# Edits to an antibody Fv directed at ribosomal protein eL30

The target is eukaryotic large ribosomal subunit protein eL30: MVAQKKTKKALENINSRLALVMKSGKYVLGYKQTLKTLRQGKAKLIIIANNTPALRKSEIEYYAMLAKTGVHHYNGNNIELGTACGKYFRVCTLSITDPGDSDIIRSMPSGDATEK

The starting Fv, numbered sequentially along each chain, is: VH: DVQLQESGPSLVKPSQTLSLTCSVTGDSISDGFWSWIRKFPGNRLEYMGYVNFKGRTDYNPSLKSRISITRDTSKNQYYLDLNSVTTEDTATYYCANVPMEYWGQGTLVTVSA VL: DIVLTQSPATLSVTPGNSVSLSCRASQSISNYLHWYQQKSHESPRLLIKYASTLESGIPSRFRGRGRGTRFRLSINSVETEDFGMYFCQQLYRPLITFGGGTKLEIK

Backbone model:
Amino acid sequence: MVAQKKTKKALENINSRLALVMKSGKYVLGYKQTLKTLRQGKAKLIIIANNTPALRKSEIEYYAMLAKTGVHHYNGNNIELGTACGKYFRVCTLSITDPGDSDIIRSMPSGDATEK
Amino acid sequence: DVQLQESGPSLVKPSQTLSLTCSVTGDSISDGFWSWIRKFPGNRLEYMGYVNFKGRTDYNPSLKSRISITRDTSKNQYYLDLNSVTTEDTATYYCANVPMEYWGQGTLVTVSA
Amino acid sequence: DIVLTQSPATLSVTPGNSVSLSCRASQSISNYLHWYQQKSHESPRLLIKYASTLESGIPSRFRGRGRGTRFRLSINSVETEDFGMYFCQQLYRPLITFGGGTKLEIK
């Protein structure tokens, strides 16, 4: 697979940073809770799995644009993102409200955490 | 259910400030994005701007020098002030959330000497 | 600014017939387009979100389609309550803009 902006190392780095958010930070999982954090202004970073339905992706991106919250398009499906969050269920979207000890927000690769 | 209601004067003289209130029930304006839109004679709609969850605003550049949108979360109200009006500001003014699922009834404001 | 051009400006139709309304964007806006209906002396009513998603409570005779620069709103078997103004709105950029509207009137 050719993902010119994405590598196995970059995905592994994001997963480790995400795991640290799960341990030390604050977050919500799922579409409805993610939108709620955007409307409340609590969202610091949104992560969207690559198989998120297009309508949900469009709506999240719109609210993120209004809230000036970065969106990272995770290079993995909702199973892989769920696993990266340390969960036994699929995660299509999540909102990080407090990165805790993680540098995930500062470390976002160019073009993956862009605001729209 | 969410309801919005505009209130304010229906007649304003040129060069004065047009001031309107939007009263919101069924949702808190402490969250989300709350906008003003106007409709001119001839059915042209113009987005004016919004105020967000932190009280920060984003205005249509064509109005930026004259517009102020503010809020009072304790009253669950937000406000439009449009300075230095002319007869070209005659329109029906609406408040609405963003992305405009809920609209007020609209209030006609006439700017006339 | 993103300009939305609606056509036709006026569309006359006999109840029971179907119609299609056009909205063209001056640049690609993906699917960031909403459709509104406004009857006389009423506020606008959201019909379609994100080009094709029917808003809750809107009759299934309304259908939105399109992506990029060309969008259409279809009404199958127009009913008498459907007459009024129809507006498209883009939300691709923070500066929201509306089309000039199409008036749907009885023939």

All structures and effects on binding described here are computed predictions, not laboratory measurements.

## Heavy-chain p.Met100Leu

The p.Met100Leu edit yields a binder that is predicted to grip the target more firmly than the starting design. Neither methionine nor leucine makes a lasting target contact at this CDR-H3 position, so the contacts do not explain the gain. The branched, less flexible leucine may help settle the neighbouring loop residues that do meet the target. This variant becomes the incumbent.

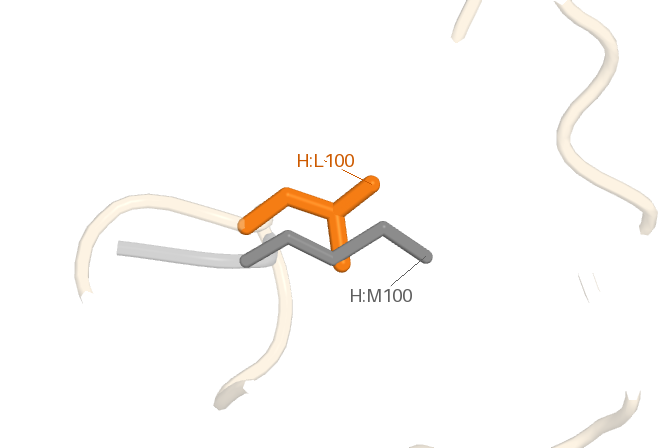
Heavy-chain p.Met100Leu, with the old side chain gray and the new one orange; target residues, blue in close-ups, are too distant to be drawn here. Only one of the repeated predictions is pictured each time, with dashes for its possible hydrogen bonds; only those that persist from model to model count as bonds in the text.

## Light-chain p.Tyr32Trp

Should p.Tyr32Trp be adopted, the target is expected to be held far more weakly. In the incumbent, this CDR-L1 tyrosine rests against target Ser58 and hydrogen-bonds to target Glu61. Tryptophan instead lies against target Glu61 and Tyr62 without that bond, and light-chain Asn31 also loses its hydrogen bond to target Ser58. The larger ring, which lacks a hydroxyl, appears to upset the local polar network, and tyrosine is retained.

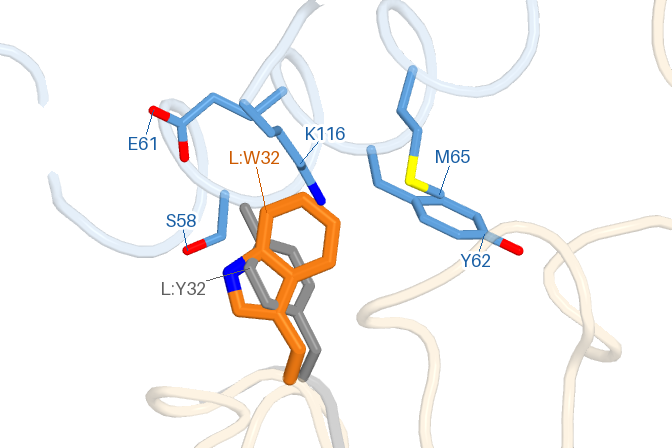
Light-chain p.Tyr32Trp with target Ser58, Glu61, Tyr62 and Met65.

## Heavy-chain p.Phe53His

Our model estimates that p.Phe53His greatly diminishes binding relative to the incumbent. The CDR-H2 phenylalanine covers target Gln40, Gly41 and Ala67, whereas histidine keeps Gln40 and Gly41 but loses Ala67. A smaller, more polar ring is plausibly a poorer partner for the alanine methyl group. The edit is discarded.

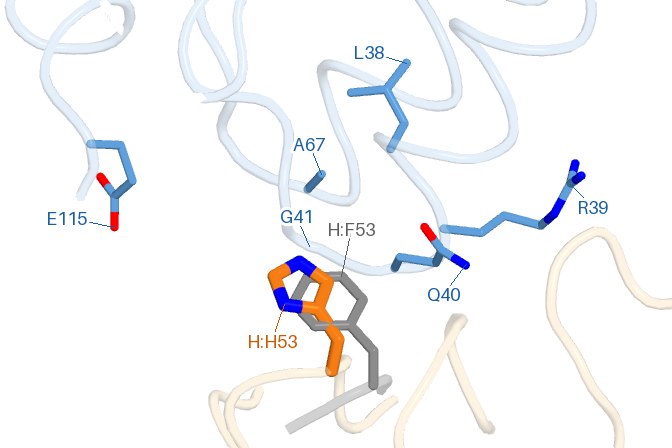
Heavy-chain p.Phe53His with target Leu38, Arg39, Gln40, Gly41 and Ala67.

## Heavy-chain p.Phe33Leu

Carrying p.Phe33Leu, the binder is predicted to attach much less firmly than the incumbent. This CDR-H1 phenylalanine sits against Leu66 and Ala67 on a target helix. The leucine variant cannot be placed reliably, so its contacts are unknown, but the result suggests that hydrophobicity alone does not replace the reach and flat face of the ring. Phenylalanine stays.

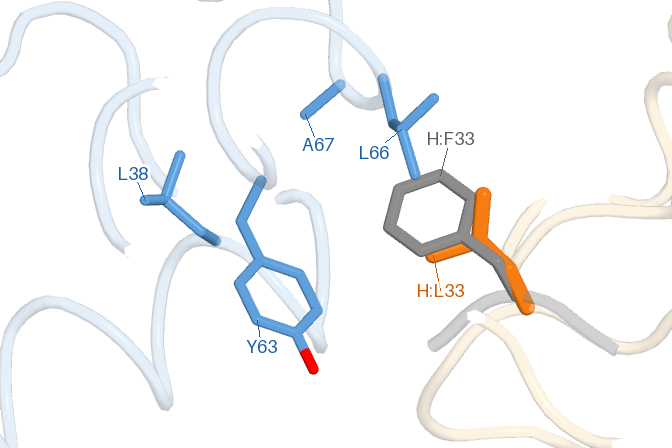
Heavy-chain p.Phe33Leu with target Leu38, Tyr63, Leu66 and Ala67.

## Heavy-chain p.Phe53Asn

Taken alone, the p.Phe53Asn variant may well bind less tightly than the incumbent, according to the prediction. Asparagine lies against target Arg39, Gln40 and Gly41 and hydrogen-bonds to the backbone of target Leu38 and Arg39, while heavy-chain Tyr50 gains a bond to the backbone of target Leu66. Like histidine, however, it gives up target Ala67. The new bonds may explain why the loss is milder than with histidine, but they do not appear to repay the missing nonpolar packing, and the edit is dropped.

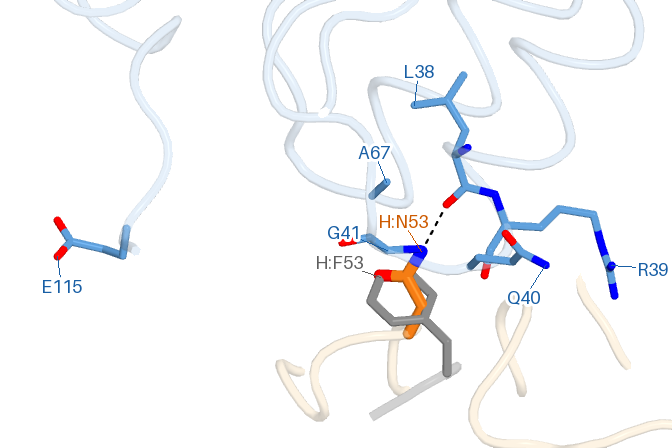
Heavy-chain p.Phe53Asn with target Leu38, Arg39, Gln40, Gly41 and Ala67.

## Light-chain p.Tyr50Asn

The p.Tyr50Asn edit yields a binder whose computed grip is far weaker than the incumbent's. The CDR-L2 tyrosine spreads across Leu55, Ser58 and Glu59 on the target's helical surface. No dependable binding arrangement emerges for asparagine, whose short amide probably cannot cover the same area. The incumbent stands.

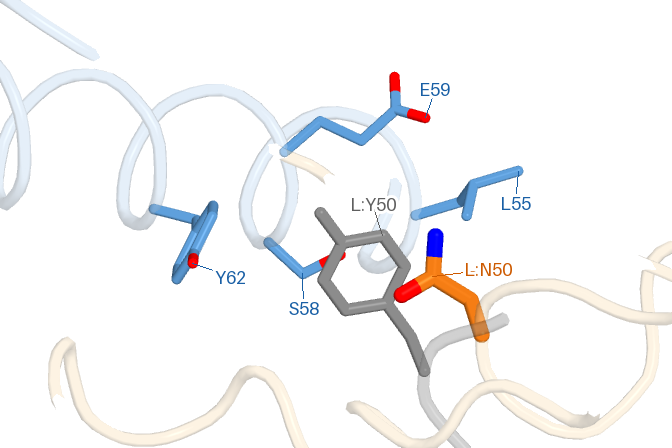
Light-chain p.Tyr50Asn with target Leu55, Ser58, Glu59 and Tyr62.

## Light-chain p.Ile96Thr

Should p.Ile96Thr be adopted, the target is predicted to be held about as tightly as by the incumbent. The CDR-L3 isoleucine only grazes target Tyr62, and threonine makes no persistent contact. Heavy-chain Val98 also loses its packing against target Leu66, at no evident cost. Light-chain position 96 seems peripheral, and without a gain the edit is not carried forward.

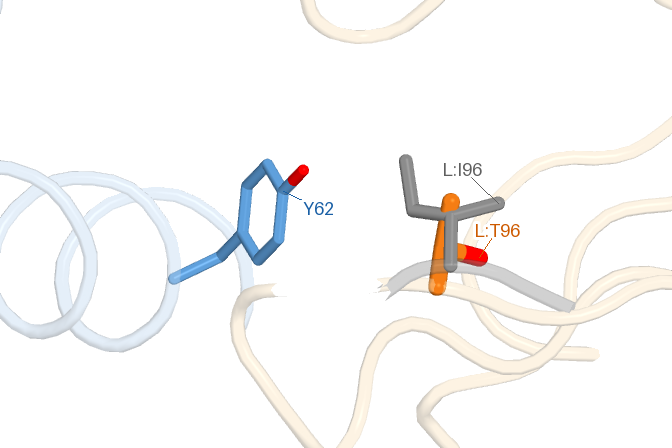
Light-chain p.Ile96Thr with target Tyr62.

## Heavy-chain p.Pro99Asn

Our model estimates that p.Pro99Asn sharply reduces binding. In the incumbent, this CDR-H3 proline presses against target Tyr62; with asparagine, the binding geometry is uncertain. Proline both restricts the backbone and offers a nonpolar ring to an aromatic partner, and the loss of either property could be responsible. Proline is kept.

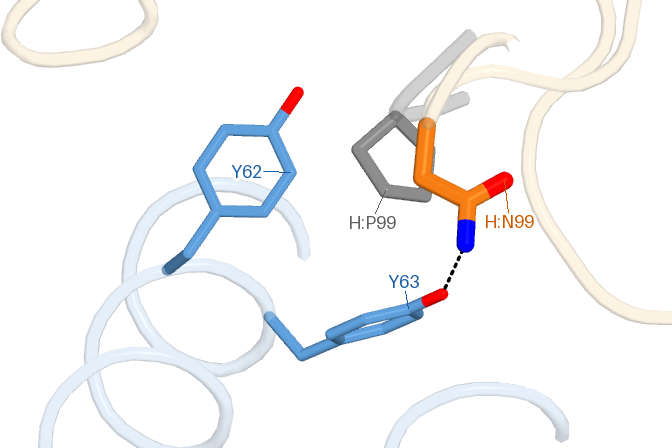
Heavy-chain p.Pro99Asn with target Tyr62 and Tyr63.

## Heavy-chain p.Val98Ala

Carrying p.Val98Ala, the binder is expected to attach less firmly than the incumbent. The CDR-H3 valine fits against target Tyr62 and Leu66, whereas alanine merely brushes these residues and target Tyr63. Heavy-chain Tyr50 gains a hydrogen bond to the backbone of target Leu66, but this apparently fails to compensate for an underfilled hydrophobic space. The edit is set aside.

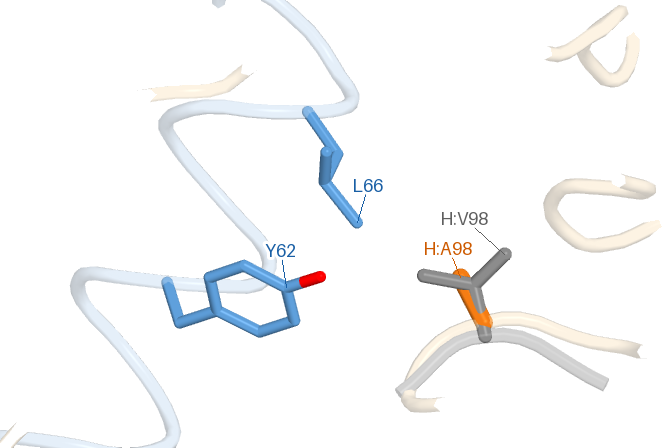
Heavy-chain p.Val98Ala with target Tyr62 and Leu66.

## Heavy-chain p.Phe33Asn

Taken alone, the p.Phe33Asn variant is predicted to bind far less tightly than the incumbent. As with leucine, the ring's packing against target Leu66 and Ala67 gives way to a complex too uncertain to interpret. Since a nonpolar and a polar replacement both fare badly, the size or aromatic shape of phenylalanine probably matters here. The incumbent is unchanged.

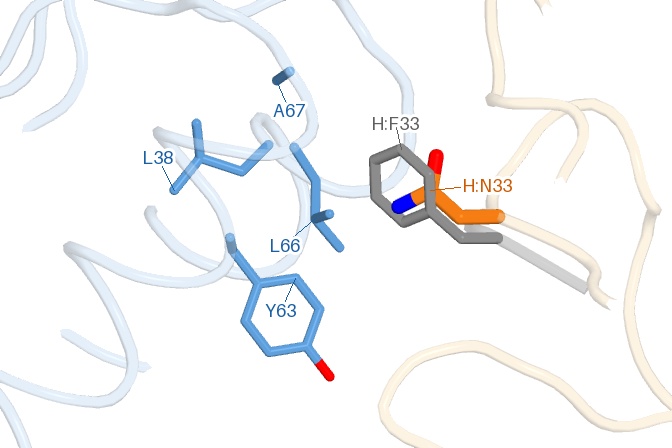
Heavy-chain p.Phe33Asn with target Leu38, Tyr63, Leu66 and Ala67.

## Light-chain p.Thr53Met

The p.Thr53Met edit yields a binder that, as modelled, grips the target about as firmly as the incumbent. Threonine and methionine both lean on target Leu55 from this CDR-L2 position. The longer side chain finds no new partner, which may be why it adds nothing, and threonine remains.

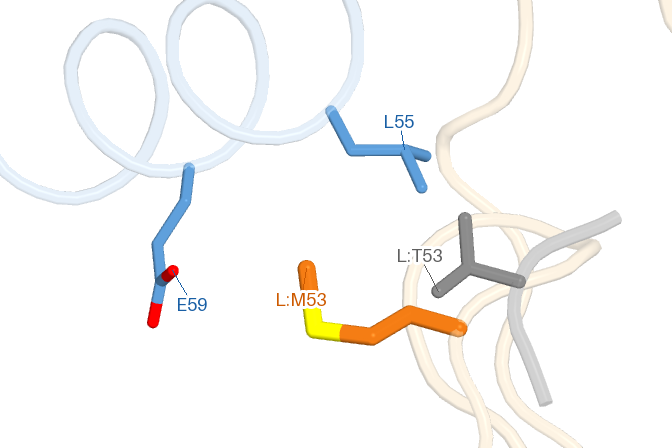
Light-chain p.Thr53Met with target Leu55 and Glu59.

## Light-chain p.Asn31Tyr

Should p.Asn31Tyr be adopted, the predicted hold on the target becomes much weaker. The incumbent's CDR-L1 asparagine hydrogen-bonds to target Ser58, while tyrosine finds no stable contact. A short amide seems to place its polar group at a distance from the serine that the bulky tyrosine cannot match. The same bond disappears with light-chain p.Tyr32Trp, which is consistent with its mattering. The edit is rejected.

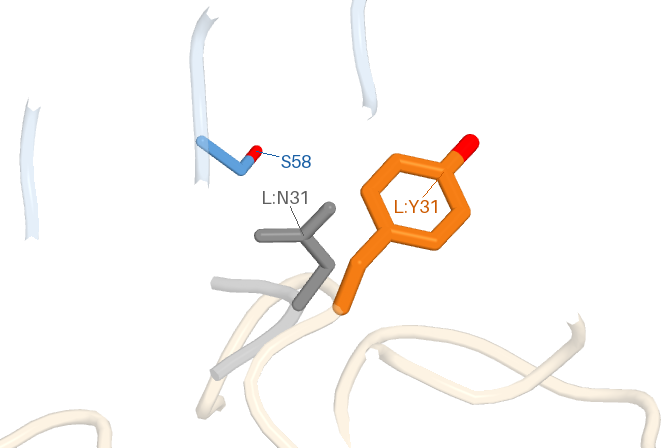
Light-chain p.Asn31Tyr with target Ser58.

## Heavy-chain p.Arg56Asp

Our model estimates that p.Arg56Asp leaves binding essentially unchanged. The CDR-H2 arginine has only a glancing contact with target Glu115, and aspartate has none that persists. Tolerance of a full charge reversal suggests that this position contributes little. The incumbent keeps its arginine.

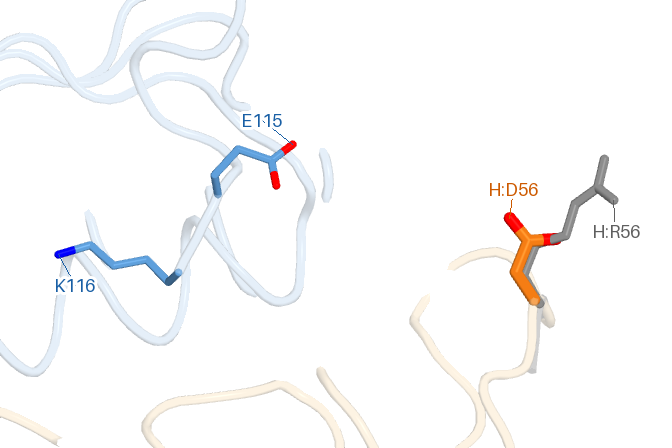
Heavy-chain p.Arg56Asp with target Glu115 and Lys116.

## Heavy-chain p.Asp27Tyr

Carrying p.Asp27Tyr, the binder is computed to attach far less firmly than the incumbent. The CDR-H1 aspartate forms a salt bridge with target Arg39, which the neutral tyrosine scarcely reaches. Loss of this charge pairing is the likeliest explanation, although the added bulk could also contribute. Aspartate is retained.

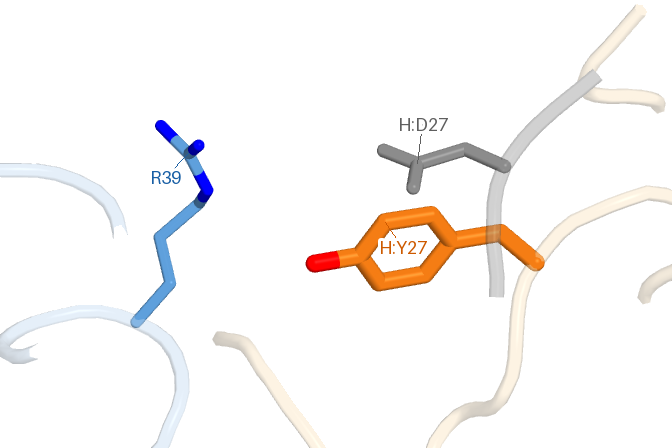
Heavy-chain p.Asp27Tyr with target Arg39.

## Heavy-chain p.Val98Leu

Taken alone, p.Val98Leu may well give tighter binding than the incumbent's, as the prediction has it. Valine contacts target Tyr62 and Leu66; leucine keeps only Leu66, and heavy-chain Tyr50 gains a hydrogen bond to that residue's backbone. This bond also appears in the poorer heavy-chain p.Phe53Asn and p.Val98Ala variants, so it does not by itself ensure a gain. The progression from alanine through valine to leucine suggests that more nonpolar volume fills the space beside target Leu66 better. The variant, which also carries heavy-chain Leu100, becomes the incumbent.

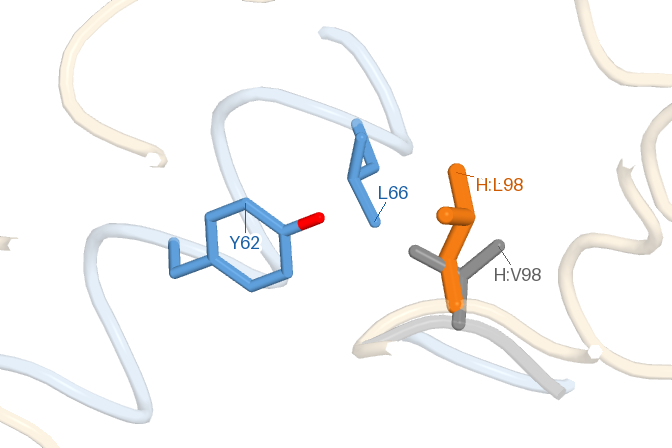
Heavy-chain p.Val98Leu with target Tyr62 and Leu66.

## Heavy-chain p.Pro99Leu

The p.Pro99Leu edit yields a binder predicted to grip far less firmly than the new incumbent. Proline now nestles against both Tyr62 and Tyr63 of the target, whereas the leucine variant has no trustworthy placement. Because hydrophobic leucine and polar asparagine both cause large losses, proline's compact shape or backbone constraint is probably what counts. The edit is not kept.

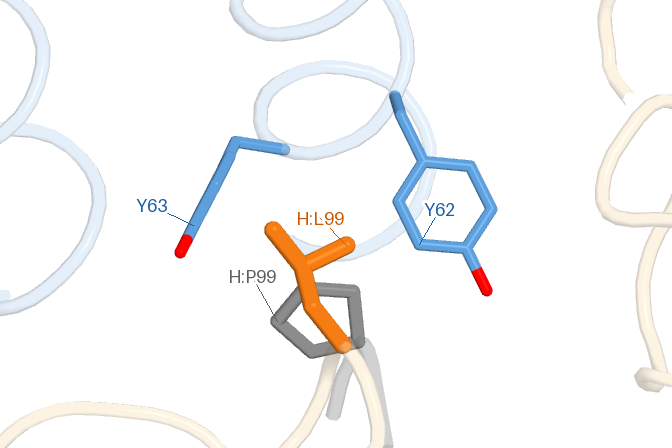
Heavy-chain p.Pro99Leu with target Tyr62 and Tyr63.

## Heavy-chain p.Val98Leu/p.Met100Leu

The best design overall carries heavy-chain p.Val98Leu/p.Met100Leu. It is predicted to bind far better than the starting Fv, and its interface is modelled with moderate confidence.

Its sequence is: VH: DVQLQESGPSLVKPSQTLSLTCSVTGDSISDGFWSWIRKFPGNRLEYMGYVNFKGRTDYNPSLKSRISITRDTSKNQYYLDLNSVTTEDTATYYCANLPLEYWGQGTLVTVSA VL: DIVLTQSPATLSVTPGNSVSLSCRASQSISNYLHWYQQKSHESPRLLIKYASTLESGIPSRFRGRGRGTRFRLSINSVETEDFGMYFCQQLYRPLITFGGGTKLEIK

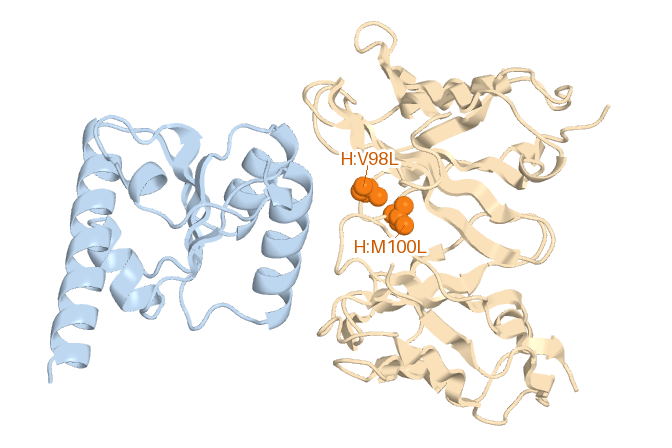
The whole final complex, with the target pale blue, the binder pale orange and the side chains of heavy-chain p.Val98Leu/p.Met100Leu as orange spheres.

The predictions favor a binder that covers the target's helical surface from Leu55 to Ala67 and the adjoining patch from Arg39 to Gly41. On the heavy chain, they favor phenylalanine at 33 against target Leu66 and Ala67, phenylalanine at 53 spanning target Gln40, Gly41 and Ala67, and proline at 99 against target Tyr62 and Tyr63. Leucine is preferred on either side of that proline, at 98 against target Leu66 and at 100 without direct contact. Heavy-chain Asp27 also appears worth keeping, although its salt bridge to target Arg39 is not among the final model's main contacts.

On the light chain, the predictions favor the broad ring of Tyr50 over target Leu55, Ser58 and Glu59, with Asn31 and Tyr32 hydrogen-bonding to target Ser58 and Glu61, respectively. Light-chain positions 53 and 96 and heavy-chain position 56 tolerate the edits tried without benefiting from them. The changes to avoid are replacing the contacting aromatics with smaller side chains, removing the CDR-H3 proline, shrinking heavy-chain position 98, and exchanging well-placed polar or charged groups for bulkier rings.